Q: The target is a toxin from Gammaproteobacteria, possibly a single domain of it, and the binder is a nanobody.

Target sequence: MLEIKIRPLARKDLVEIWRYTAKTWGQPQADLYVTNISTQVSKLADNPTMGRSVDEIFTNCRLYPCGRHILLYQVAHQSLEIVRVLHQSMDVASQPLA

Starting nanobody: QVQLQESGGGLVQAGGSLRLSCAASGRTFINLGMGWFRKAPGKEREFVAAINILLEEIYYADSVKGRFAFSRDNAKNTVYLQMNSLKPEDTAVYYCVASTNFSSSLGRPEIYNYWGQGTQVTVSS

Predicted structure:
Amino acid sequence: MLEIKIRPLARKDLVEIWRYTAKTWGQPQADLYVTNISTQVSKLADNPTMGRSVDEIFTNCRLYPCGRHILLYQVAHQSLEIVRVLHQSMDVASQPLA
Amino acid sequence: QVQLQESGGGLVQAGGSLRLSCAASGRTFINLGMGWFRKAPGKEREFVAAINILLEEIYYADSVKGRFAFSRDNAKNTVYLQMNSLKPEDTAVYYCVASTNFSSSLGRPEIYNYWGQGTQVTVSS
Repeated sequence: MLEIKIRPLARKDLVEIWRYTAKTWGQPQADLYVTNISTQVSKLADNPTMGRSVDEIFTNCRLYPCGRHILLYQVAHQSLEIVRVLHQSMDVASQPLA
Repeated sequence: QVQLQESGGGLVQAGGSLRLSCAASGRTFINLGMGWFRKAPGKEREFVAAINILLEEIYYADSVKGRFAFSRDNAKNTVYLQMNSLKPEDTAVYYCVASTNFSSSLGRPEIYNYWGQGTQVTVSS
């Protein structure tokens, strides 16, 4: 079972997703949406190869769709690290990874 | 998948202080809320204090504001409750709680899906 780690930029992404969703659709919907993202991260930690490799863009990175966002993550020896949580419309290659 | 271990309870005289600790183990990222509830005989479980980990916001029950201080050591996955100016009515079993559900309202016990075994705090008059 892989340990789950989250980079500072990914935490900031999640906060911004919650704020936007709460402003647009209300707090109950925002709470549910962020909970669903957390559930998908746990599923990825159990099956880390479910996401598509994007090693050609960022070394050792994978993408997994989650709602209207994508999870950008890396798999290490004993951990799954969430690098970013990006809106599906964003250009992944142009994003900083911290 | 989260396990919670409380410590720090005991017997103390009114006006005294205790510091409760709760260590979380397992996949602690999935903990989106952590905090403390208490259960006194003849009463329902009562919210004491909690943090929304993602928003980094700490909330207190009105009955403990100014007397209890919640803190978190992220590096150790540990939360603390410093209890000062203790009163006999603070006598209860104190439970560490954690939630894998995100909630902007932390005072409801039903959002917490992990509960420690509890630690007894007894305040003698």

How does this design sit?

A: Its CDR loops lie along a mostly helical surface. Numbering each chain sequentially, CDR1's R27 and F29 cover the target's N-terminal strand region, with R27 salt-bridged to target D46. In CDR2, L54 and L55 meet target L14, V15 and W18, while E56 pairs with target R11. CDR3's F102 and S104 contact target W18 and D31. All structures here, and all gains, losses and ties, are computed estimates rather than measurements.

Q: What do I53→W, L55→F and N101→I do together?

A: Predicted affinity rises, and this mutant becomes the baseline. Where I53 makes no steady contact, W53 lies against target V34 and forms a backbone hydrogen bond to R11. F55 keeps leucine's contact with target W18 and adds V15. Position 101 only grazes target T35 either way. Broader hydrophobic coverage may help, but this comparison cannot divide the credit.

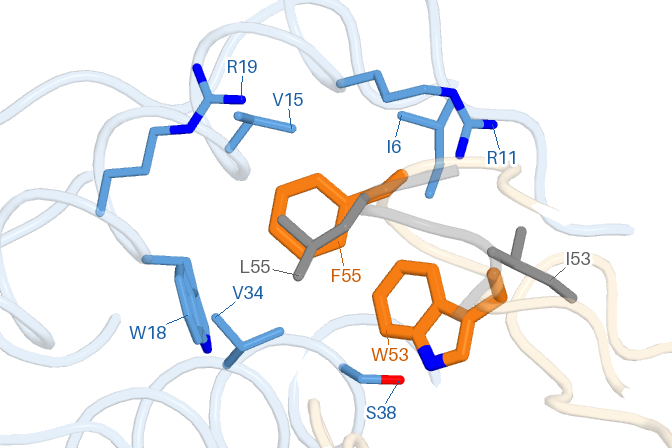
L55→F and I53→W near target R11, V15, W18 and V34, with old side chains gray, new ones orange and target residues blue. Dashes in these pictures mark polar contacts in a single prediction; the description keeps to bonds found in a majority of the models.

Q: What about S104→P in CDR3?

A: It is predicted to weaken binding. Serine touches target W18 and hydrogen-bonds to Q27 and D31, the latter also through its backbone. Proline, which lacks both a hydroxyl and a backbone NH, merely rests against D31 and V34. The pose shifts, and binder W53 loses its contacts.

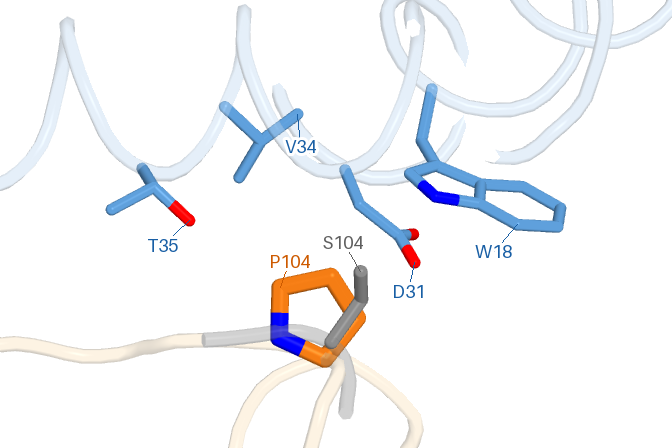
S104→P near target W18, D31 and V34, with the old binder laid onto the new pose.

Q: And the reversion W53→I?

A: The calculation disfavors it. Isoleucine only brushes target R11, giving up the backbone hydrogen bond and the V34 contact, and binder N31 loses a hydrogen bond to target S38. Tryptophan therefore contributes in its own right, probably by filling space isoleucine cannot.

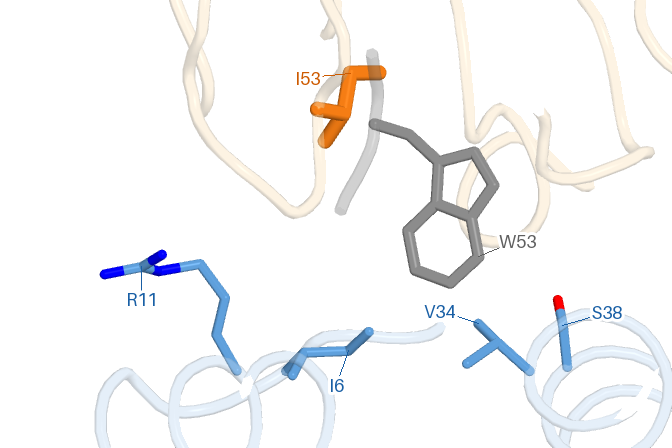
W53→I near target R11, V34 and S38.

Q: How does S104→D fare?

A: It is expected to reduce affinity sharply. No reliable pose emerges, so the new contacts are unknown. Serine bonds to target D31, and a carboxylate in its place would plausibly repel that residue.

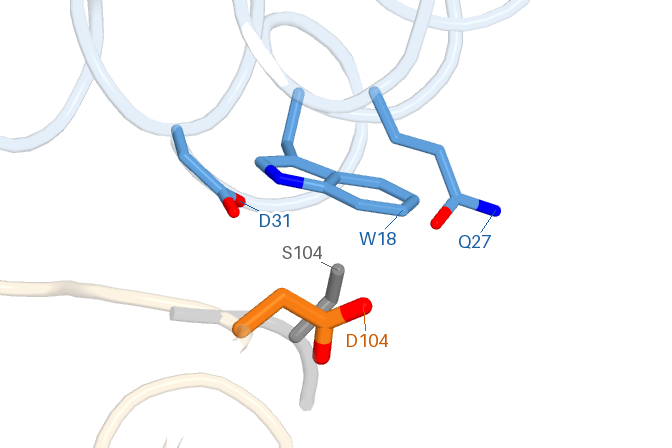
S104→D near target W18, Q27 and D31.

Q: What happens with F55→I in CDR2?

A: Predicted affinity falls steeply, and the nanobody cannot be placed with confidence. Phenylalanine covers target V15 and W18; a shorter, beta-branched side chain may fit that surface poorly.

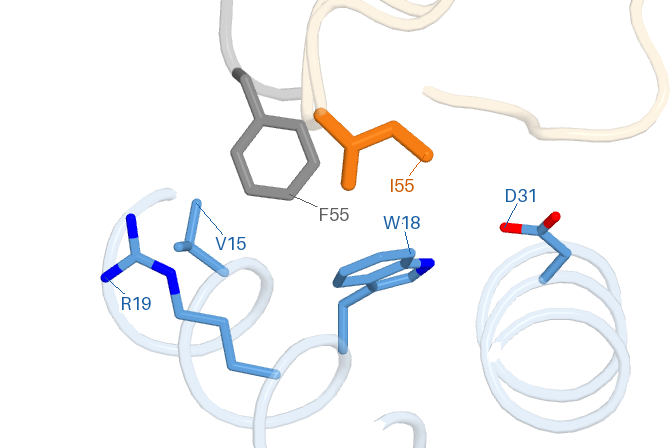
F55→I near target V15, W18 and R19.

Q: What about S104→Y?

A: Predicted affinity is about unchanged, so serine stays. Tyrosine trades serine's side-chain hydrogen bonds for packing against target Q27, while keeping the W18 contact and the backbone bond to D31. That backbone bond, which proline loses, may matter more than side-chain size.

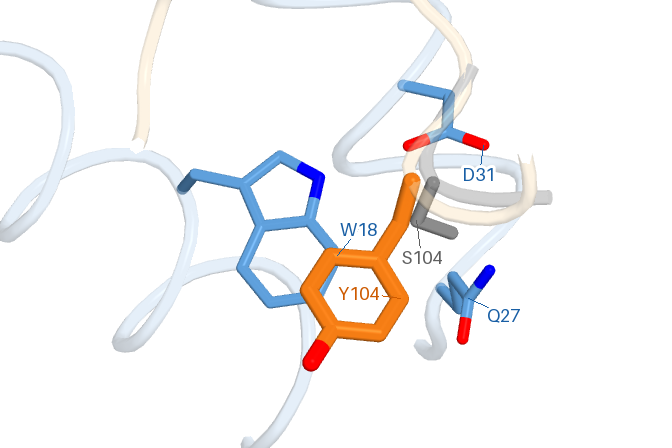
S104→Y near target W18, Q27 and D31.

Q: And F55→V?

A: The calculation strongly disfavors it, again yielding no trustworthy pose. Valine is beta-branched like isoleucine and smaller still, so it probably cannot replace the ring against target V15 and W18.

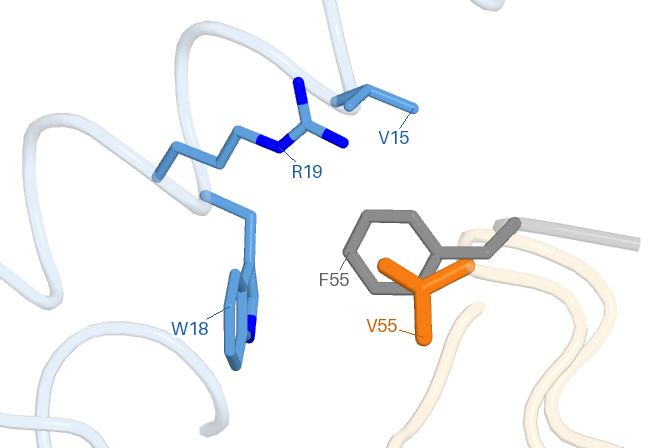
F55→V near target V15, W18 and R19.

Q: What does F102→Y do in CDR3?

A: It is expected to enhance affinity and joins the baseline. Both rings contact target W18, D31 and V34, with a backbone hydrogen bond to T35. Binder S104 actually loses its bond to target Q27, so the contacts do not explain the gain.

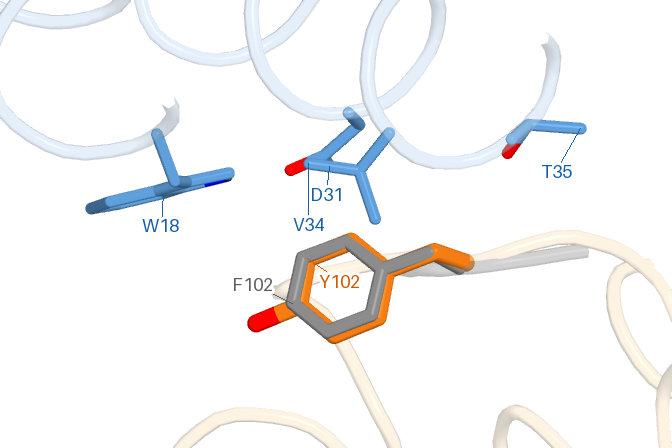
F102→Y near target W18, D31, V34 and T35.

Q: How about N31→L in CDR1?

A: This is predicted to strengthen binding, and it is carried forward. In the current baseline, asparagine has no steady partner, whereas leucine nestles against target I4, S38 and V41. A nonpolar side chain likely suits this largely hydrophobic patch between strand and helix.

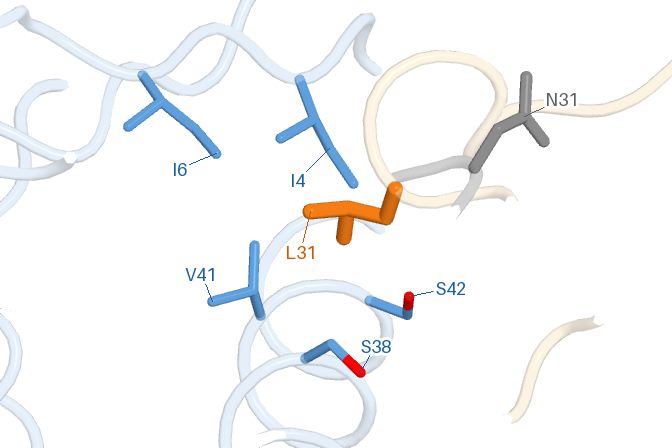
N31→L near target I4, S38 and V41.

Q: What follows from Y102→I?

A: Predicted affinity falls a long way. Isoleucine retains the contacts with target D31, V34 and T35 but misses W18. Nearby, binder S104 also loses W18 and its side-chain bond to D31. Hydrophobicity alone seems a poor substitute for the ring.

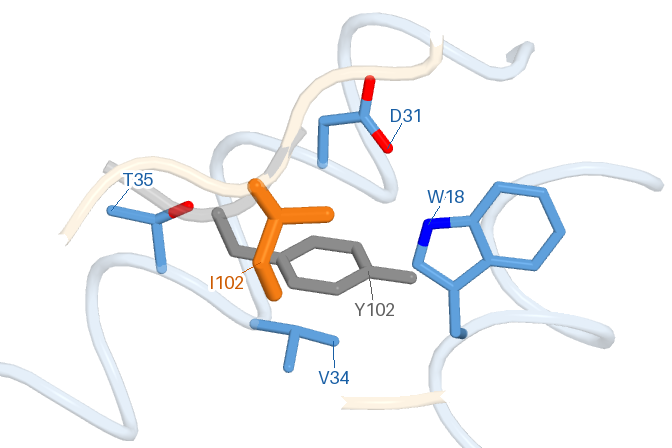
Y102→I near target W18, D31, V34 and T35.

Q: And E56→W in CDR2?

A: It is predicted to weaken binding greatly. Tryptophan still lies against target R11 but cannot form glutamate's salt bridge, which suggests that the charge pairing is what counts here.

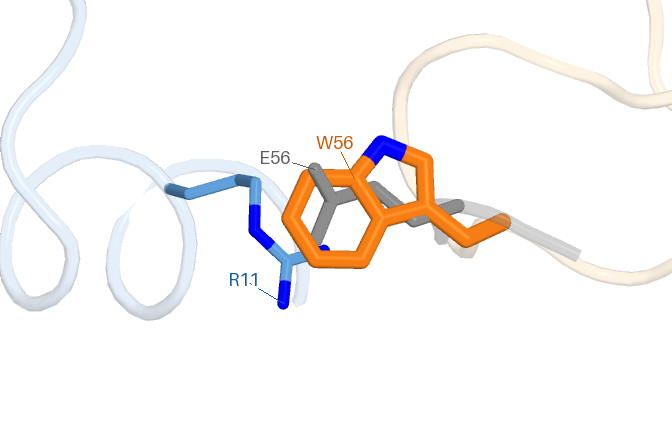
E56→W beside target R11.

Q: What about I101→L in CDR3?

A: The calculation finds little difference, and isoleucine remains. Leucine makes fuller contact with target T35, which isoleucine only skims, but that extra packing apparently adds little.

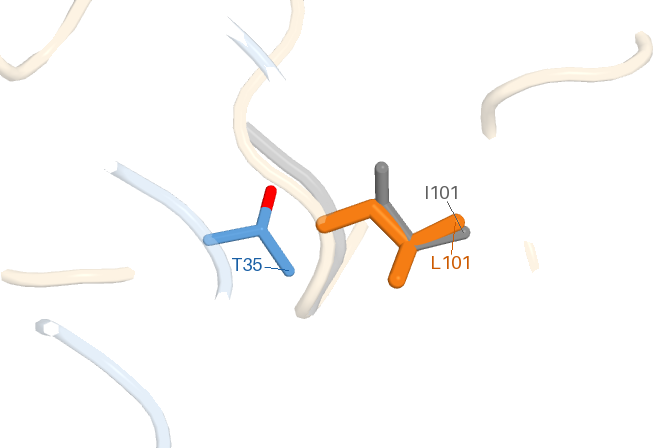
I101→L beside target T35.

Q: How do T28→P, L31→I and F55→Y fare together?

A: They are expected to reduce affinity substantially. P28 meets target M1, where threonine grazes I4 and S42. I31 loses leucine's hold on target I4, S38 and V41, though binder I30 and L32 pick up some of that surface. Y55 keeps target V15 and W18 but drops R19, which F55 reaches in this baseline. Binder W53 and L54 also lose target V34. No single mutation can be blamed.

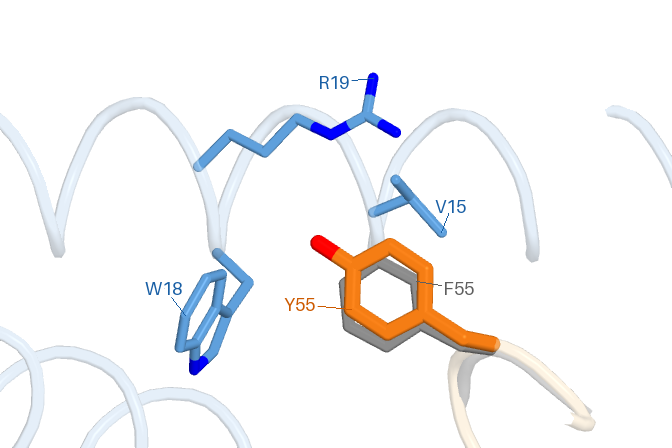
F55→Y near target V15, W18 and R19.

Q: What does Y102→T do?

A: It is heavily disfavored by the calculation. Threonine touches target V34 and T35 and keeps the backbone hydrogen bond, but loses W18 and D31. New contacts elsewhere do not compensate, pointing again to the ring's reach toward W18.

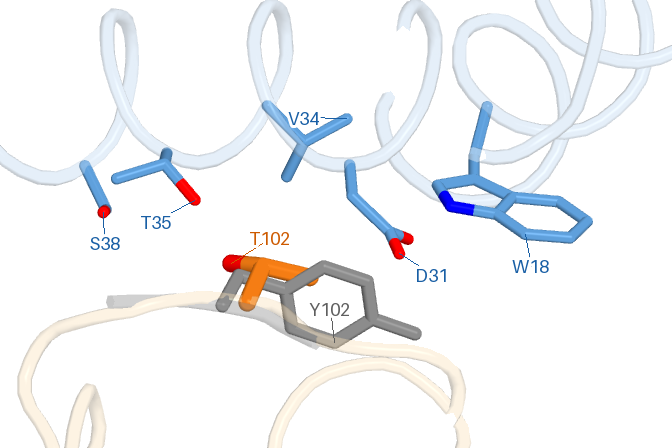
Y102→T near target W18, D31, V34 and T35.

Q: And L31→F?

A: Predicted affinity holds roughly steady, so leucine stays. Phenylalanine covers the same target I4, S38 and V41 and extends to I6. The patch seems to accept a larger hydrophobe without rewarding it.

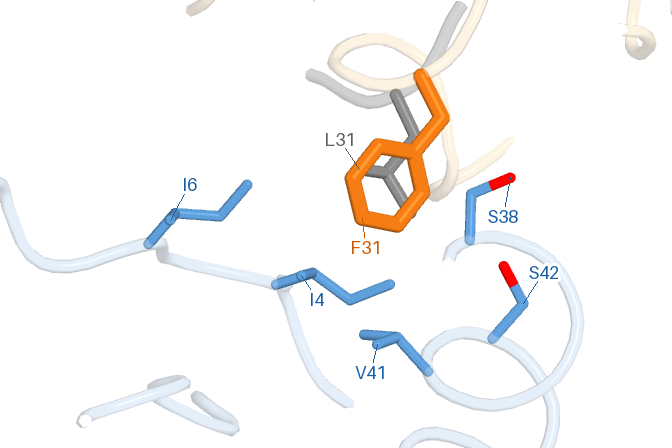
L31→F near target I4, I6, S38 and V41.

Q: How about Y102→S?

A: Predicted affinity falls sharply. Serine preserves only the backbone hydrogen bond to target T35, abandoning W18, D31 and V34. A hydroxyl without the ring appears insufficient.

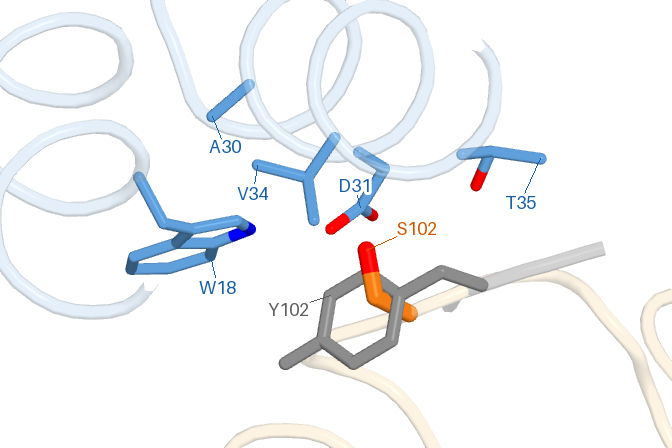
Y102→S near target W18, D31, V34 and T35.

Q: What happens with R27→Y in CDR1?

A: The predicted effect is about neutral, and arginine is retained. Tyrosine gives up target M1 and the salt bridge to D46, settling against S42, while binder T28 gains a hydrogen bond to S42. This salt bridge appears replaceable.

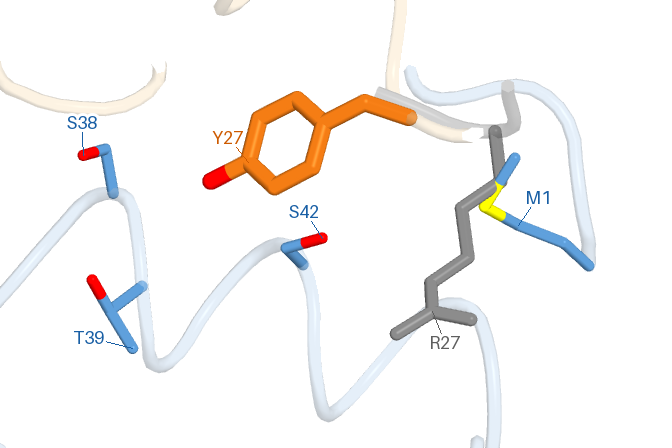
R27→Y near target M1, S38 and S42, with the old binder laid onto the new pose.

Q: Which design comes out best overall?

A: The baseline carrying N31→L, I53→W, L55→F, N101→I and F102→Y. Its predicted affinity is far above the starting design's, and its interface is modelled with confidence.

Final nanobody: QVQLQESGGGLVQAGGSLRLSCAASGRTFILLGMGWFRKAPGKEREFVAAINWLFEEIYYADSVKGRFAFSRDNAKNTVYLQMNSLKPEDTAVYYCVASTIYSSSLGRPEIYNYWGQGTQVTVSS

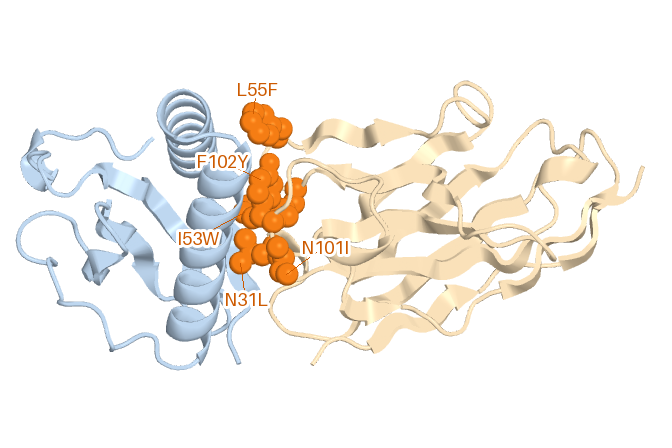
The whole final complex, with the target pale blue, the binder pale orange and side chains that differ from the start as orange spheres.

Q: What does this target want from a binder?

A: The predictions favor aromatic side chains around the target's helical surface at V15, W18 and V34: phenylalanine at binder position 55, tyrosine ahead of phenylalanine at 102, and tryptophan at 53, with L54 alongside. They also favor glutamate at 56, opposite target R11, and leucine or phenylalanine at 31, against target I4 and V41. Position 104 accepts serine or tyrosine, both preserving the backbone bond to target D31. There is some latitude at 27 and 101 too.

The predictions argue against isoleucine or valine at 55, small or aliphatic replacements for the ring at 102, isoleucine at 53, giving up the charge at 56, and proline or aspartate at 104.